# Nanobody design against a Photobacterium KTSC domain-containing protein

The nanobody covers two neighbouring features of a KTSC domain-containing protein from Photobacterium: an exposed strand edge near the N-terminus and a tyrosine-bearing helix face. All structures and binding effects described here are computed, not measured.

Target sequence: MINWITVESNSIRKVGYNETKNELYVDMGQRQPYCVFSEVSKYAFYHFASAESIEDHFNSHIKPVYSQVIV

Starting nanobody: ELQLVESGGGLVQAGGSLTVSCAASGDISNIVAMGWSRQAPGKERELVAEISNSGDANYADTVKGRFTISRDNAKNTLYLQMNSLKPEDTAMYYCAAFVEVGPNDFTIHWGQGTQVTVSG

Numbering is sequential along each chain, not by an antibody scheme. Residues belong to the binder unless marked as the target's.

At the start, CDR3 residues N104 and F106 form backbone hydrogen bonds with target strand residue W4, while F98 and I108 bridge strand and helix. Framework L47 rests against target Y43, Y46 and H47, and Q39 and R45 hydrogen-bond to target E52 and the target S50 backbone, respectively. Each mutant is made from, and compared with, the parent sequence, meaning the best design so far.

## Mutant 1: N58→Y/N104→L

N58 in CDR2 grazes target K42 and Y43, and N104 lies against target M1 while pairing with target W4. With N58→Y/N104→L, the binder may well bind far less avidly, the prediction suggests. No reliable pose emerges, so contacts cannot explain the loss. The parent sequence stays.

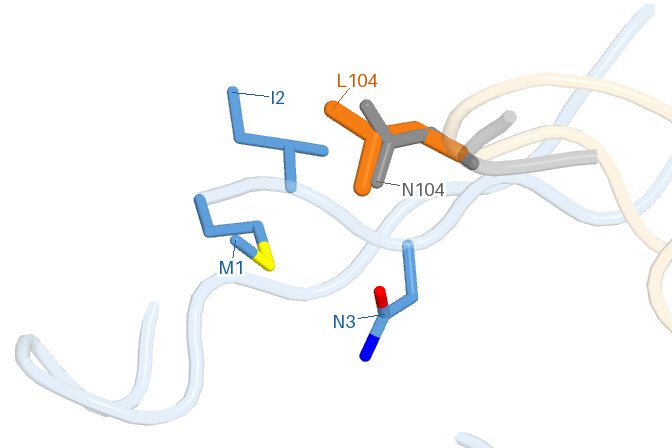
N104→L near target M1, I2 and N3, with the old side chain gray, the new one orange and target residues blue. Here and below, any dashes link polar atoms that lie close in one sampled model; the text counts only contacts that most of the models share.

## Mutant 2: S52→W/N104→F

S52 in CDR2 brushes target K42, and N104 contacts target M1 and W4. Status of S52→W/N104→F: predicted affinity diminished versus the parent sequence. The binder cannot be placed with confidence. Two large aromatics may be hard to accommodate where small polar residues sit, and neither is kept.

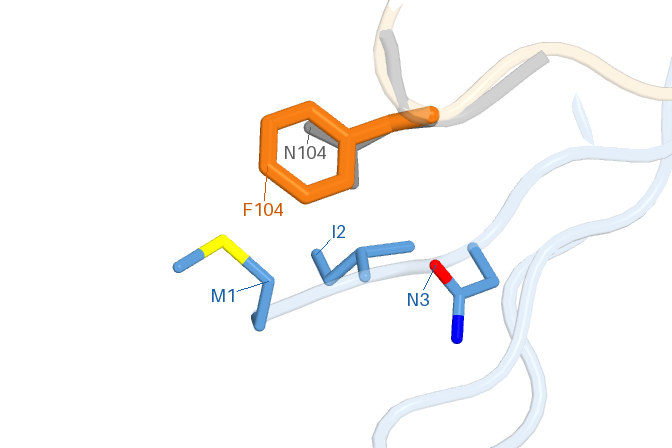
N104→F beside target M1, I2 and N3.

## Mutant 3: A33→D/F106→H

A33 in CDR1 only just reaches target Y46, while F106 leans on target N3 and pairs with target W4. Under A33→D/F106→H, predicted binding is better.

D33 hydrogen-bonds to target Y46. H106 keeps the backbone pairing, extends it to target T6 and adds a hydrogen bond to the target W4 backbone, although I108 loses touch with target S50. Both new residues plausibly help by satisfying polar groups, but their shares cannot be separated. This becomes the parent sequence.

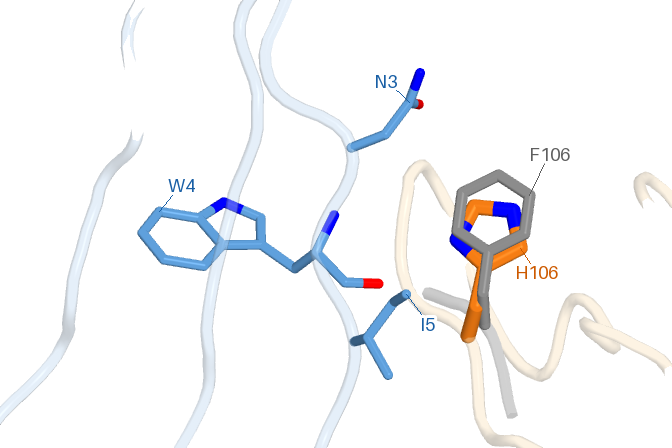
F106→H beside target N3, W4 and I5.

## Mutant 4: H106→E

H106 hydrogen-bonds along the strand at target W4 and T6. Predicted binding, given H106→E, drops sharply. The model finds no dependable pose. Glutamate's side chain normally cannot donate a hydrogen bond, and its charge probably sits poorly beside the strand's carbonyls. H106 stays.

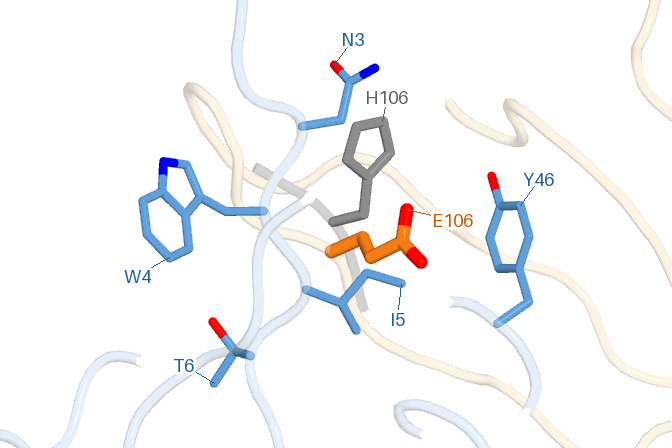
H106→E, laid onto the earlier design's pose, with target N3, W4, I5, T6 and Y46.

## Mutant 5: E50→W

E50 in CDR2 rests against target Y46. According to the structural model, E50→W leaves binding about the same. Tryptophan spreads over target K42, Y43 and Y46, and I108 regains target S50. The cost of fitting so large a ring may offset the wider contact. The mutation is not carried forward.

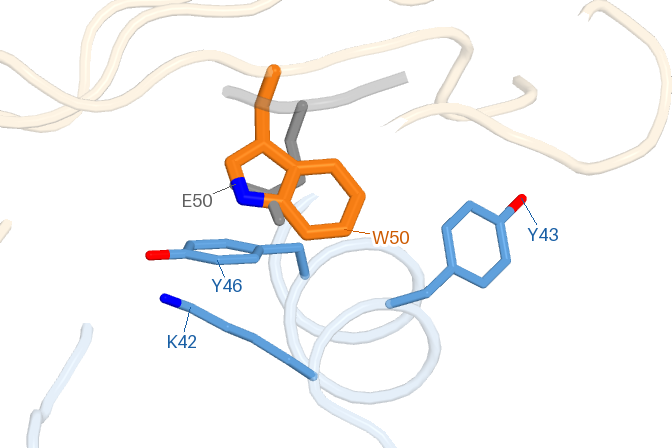
E50→W with target K42, Y43 and Y46.

## Mutant 6: E50→V

The same glutamate, lying against target Y46, becomes valine. With E50→V, the binder is predicted to bind more avidly.

V50 still touches target Y46. D56 in CDR2 gains a salt bridge to target K42, though it also nears the like-charged target E19, and I108 trades target A49 for target S50. A compact nonpolar residue probably suits the tyrosine ring, avoiding both glutamate's charge and tryptophan's bulk. V50 joins the parent sequence.

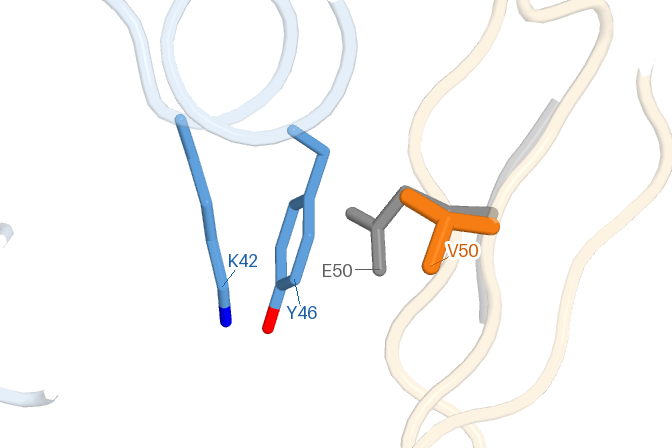
E50→V with target K42 and Y46.

## Mutant 7: D33→F/F98→Y

D33 hydrogen-bonds to target Y46, and F98 sits against target I5 and Y46. Status of D33→F/F98→Y: predicted affinity greatly diminished. Y98 keeps the same neighbours, whereas F33 touches target Y46 without a hydrogen bond. That lost bond is a likely cause, though the mutations are not tested apart. The parent sequence stands.

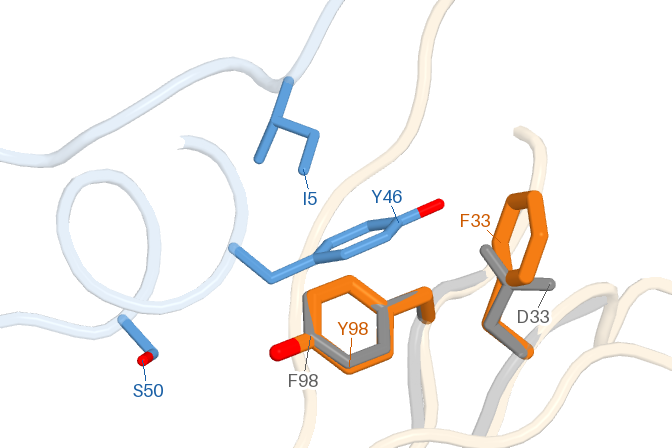
F98→Y and D33→F with target I5, Y46 and S50.

## Mutant 8: Y59→L/D105→G

Y59 in CDR2 skims target Y43, and D105 in CDR3 hydrogen-bonds to target T6. Under Y59→L/D105→G, modelled binding is much worse. L59 keeps its faint contact, but G105 loses the bond and merely brushes target W4. Glycine may also loosen the segment that pairs with the strand. Both mutations are dropped.

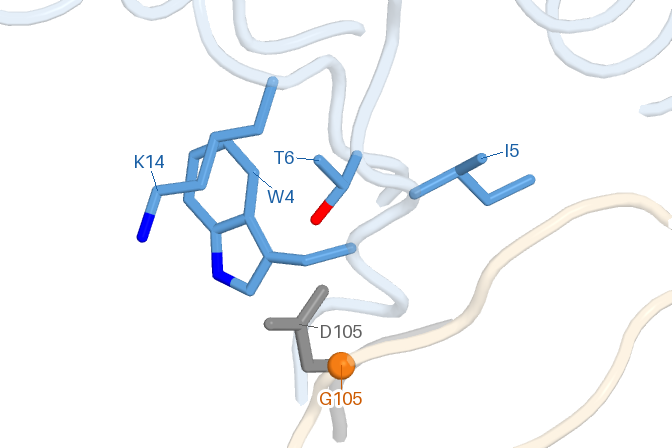
D105→G with target W4, I5, T6 and K14.

## Mutant 9: D33→T/T107→N

D33 bonds to target Y46, while T107 in CDR3 grazes target T6. Computed binding, given D33→T/T107→N, drops steeply. The binder adopts a different pose, with T33 against target S50 and N107 just reaching target Y43. The shift suggests that D33 may help fix the binder's orientation. The parent sequence is unchanged.

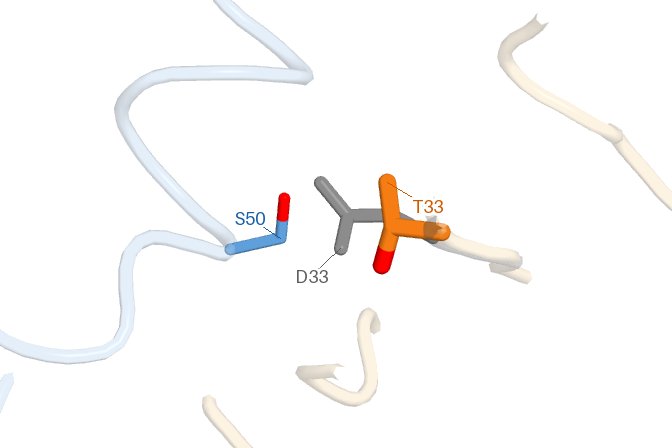
D33→T near target S50, with the old binder laid onto the new pose.

## Mutant 10: D33→Y/D105→M/H106→I/T107→A

D33 bonds to target Y46 and D105 to target T6, which T107 lightly touches. H106 bonds to target N3, W4 and T6. According to the structural model, these mutations greatly decrease binding.

Y33 finds new hydrogen bonds to target E19 and K42 but loses the one to target Y46. M105 lies on target W4, I106 lies on target N3 and I5, and A107 makes no lasting contact. Backbone pairing with target W4 survives, but nonpolar packing apparently cannot replace the other strand bonds. None is kept.

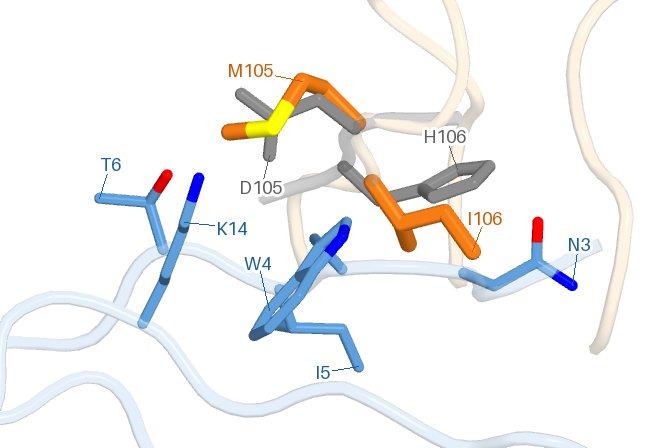
H106→I and D105→M with target N3, W4, I5, T6 and K14.

## Mutant 11: Y59→F/N104→P/H106→F/T107→H

Y59 and T107 lightly touch target Y43 and T6, respectively, while N104 and H106 bond along the strand. With these four mutations, the binder is expected to bind far less avidly.

F59 still skims target Y43, H107 has no stable partner, and P104 and F106 pair with target W4. The bonds to target T6 disappear, and D33 replaces D56 as the partner of target K42. Shorter strand pairing is a plausible cause. The parent sequence stays.

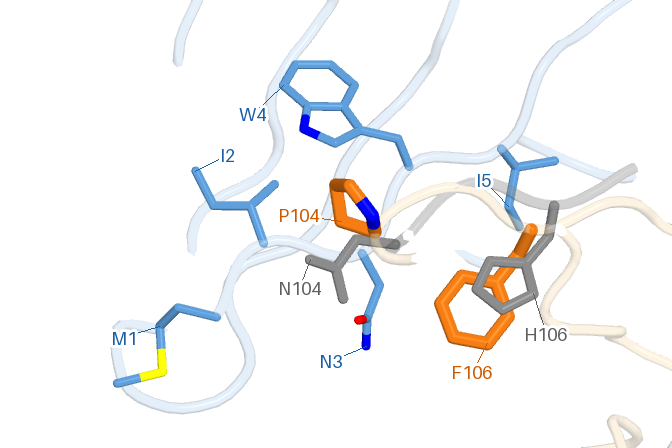
H106→F and N104→P with target M1 through I5.

## Mutant 12: D33→G/V50→I/D105→N/T107→N

D33 and V50 meet target Y46, while D105 bonds to target T6 and T107 grazes it. Status of this set: predicted affinity diminished versus the parent sequence. I50, N105 and N107 preserve their predecessors' contacts, but G33 loses hold of the target. Position 33 is therefore the likeliest, though unproven, cause. The set is discarded.

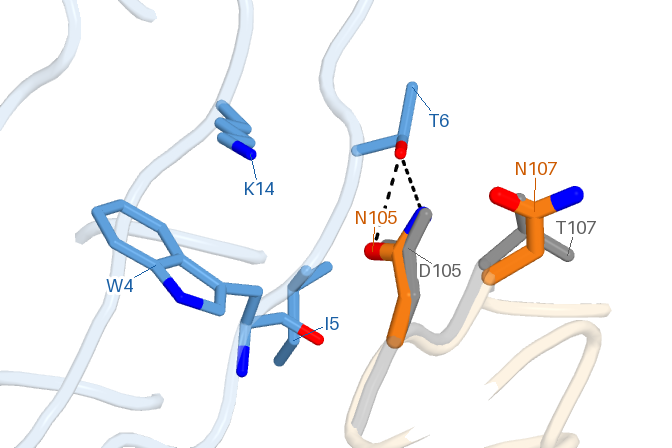
D105→N and T107→N with target W4, I5, T6 and K14.

## Mutant 13: F98→N/N104→Y/H106→A/T107→A

F98 spans target I5 and Y46, N104 and H106 pair with the strand, and T107 brushes target T6. Under these mutations, predicted binding is far worse. No trustworthy pose is available to interpret, but removing the rings at 98 and 106 may cost both packing and hydrogen bonding. The parent sequence stands.

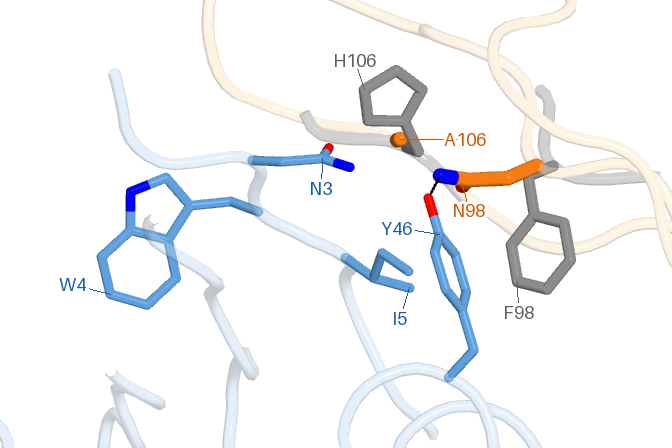
H106→A and F98→N with target N3, W4, I5 and Y46.

## Mutant 14: N104→D/I108→L

N104 contacts target M1 and W4, and I108 touches target I5 and S50. Modelled binding, given N104→D/I108→L, drops. D104 retains those contacts, but L108 no longer reaches target I5. Isoleucine's branching may fit better here, although the new charge at 104 could also matter. Neither is retained.

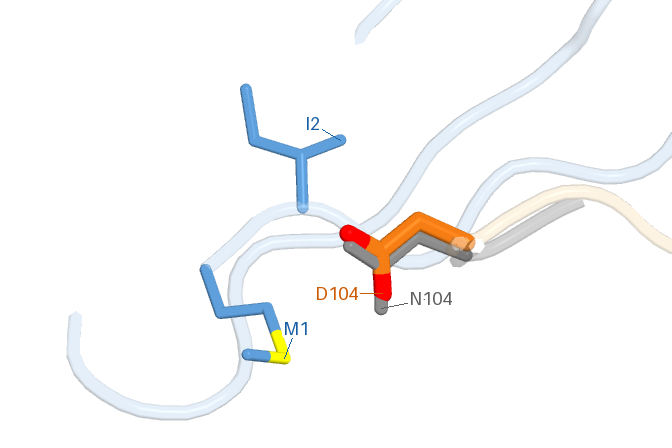
N104→D beside target M1 and I2.

## Mutant 15: V50→E/N53→R/H106→Y/T107→V

V50 rests on target Y46, N53 in CDR2 has no stable contact, H106 bonds to the strand, and T107 skims target T6. According to the structural model, this combination decreases binding.

E50 still meets target Y46, while R53 and V107 stay clear of the target. Y106 keeps the backbone pairing but not histidine's additional hydrogen bonds. The D56 salt bridge and the D105 bond to target T6 also vanish, so several polar losses probably add up. The parent sequence stays.

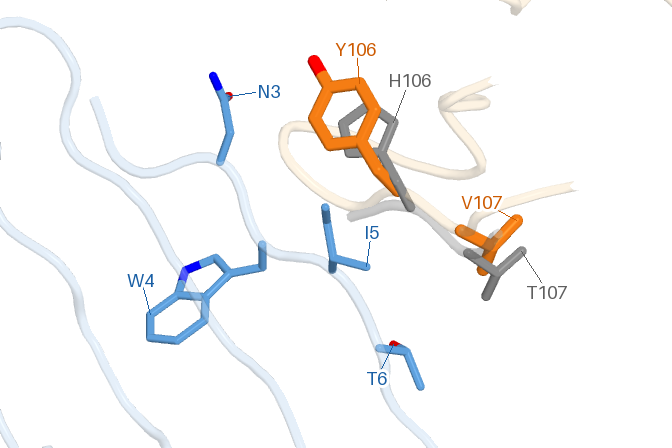
H106→Y and T107→V with target N3, W4, I5 and T6.

## Mutant 16: V32→T/D56→E/F98→Y/D105→E

V32 in CDR1 has no lasting target contact, and D56 pairs with target K42 near target E19. F98 lies on target I5 and Y46, and D105 bonds to target T6. With these mutations, the binder is predicted to bind more avidly.

All four positions keep their contact patterns, so contacts do not explain the gain. Y98 is tolerated here, which points further towards D33→F as the problem in mutant 7. All four are carried forward.

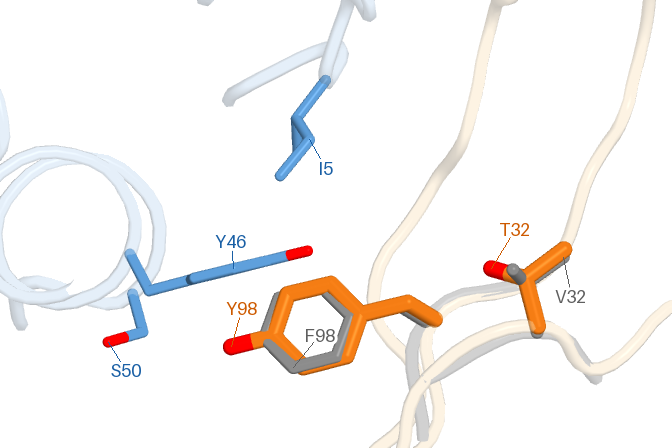
F98→Y and V32→T with target I5, Y46 and S50.

## What this target wants from a binder

Mutant 16 is the best design overall, with a confidently modelled interface and far better predicted binding than the start. It carries V32→T/A33→D/E50→V/D56→E/F98→Y/D105→E/F106→H.

Final sequence: ELQLVESGGGLVQAGGSLTVSCAASGDISNITDMGWSRQAPGKERELVAVISNSGEANYADTVKGRFTISRDNAKNTLYLQMNSLKPEDTAMYYCAAYVEVGPNEHTIHWGQGTQVTVSG

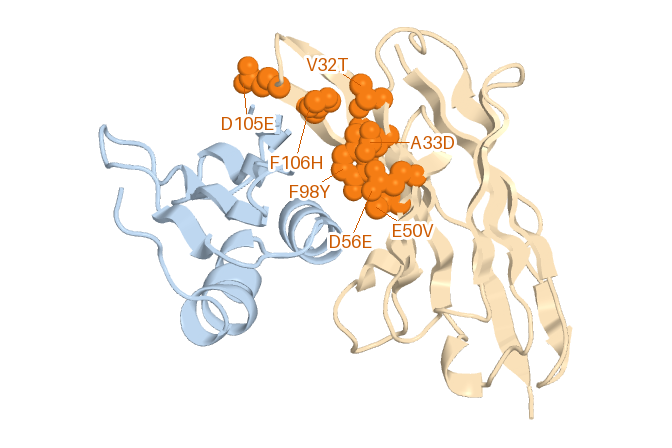
The whole final complex, with the target pale blue, the binder pale orange and side chains that differ from the start as orange spheres.

Along the strand, the predictions favor CDR3 backbone pairing with target W4 and T6, supported by asparagine at 104, histidine at 106 and a side chain at 105 that hydrogen-bonds to target T6. An aromatic at 98 and isoleucine at 108 link target I5 to the helix.

On the helix, they favor aspartate at 33 to hydrogen-bond with target Y46, compact valine at 50 against its ring, and an acidic residue at 56 facing target K42. Framework Q39, R45, L47, A60 and W110 complete the interface, though no mutant tests them.

The predictions most clearly disfavor glutamate at 106. Combined mutations also argue against replacing D33 or N104, placing glycine at 105, or trading the strand's hydrogen bonds for nonpolar packing. More contact alone, as with tryptophan at 50, brings no predicted gain.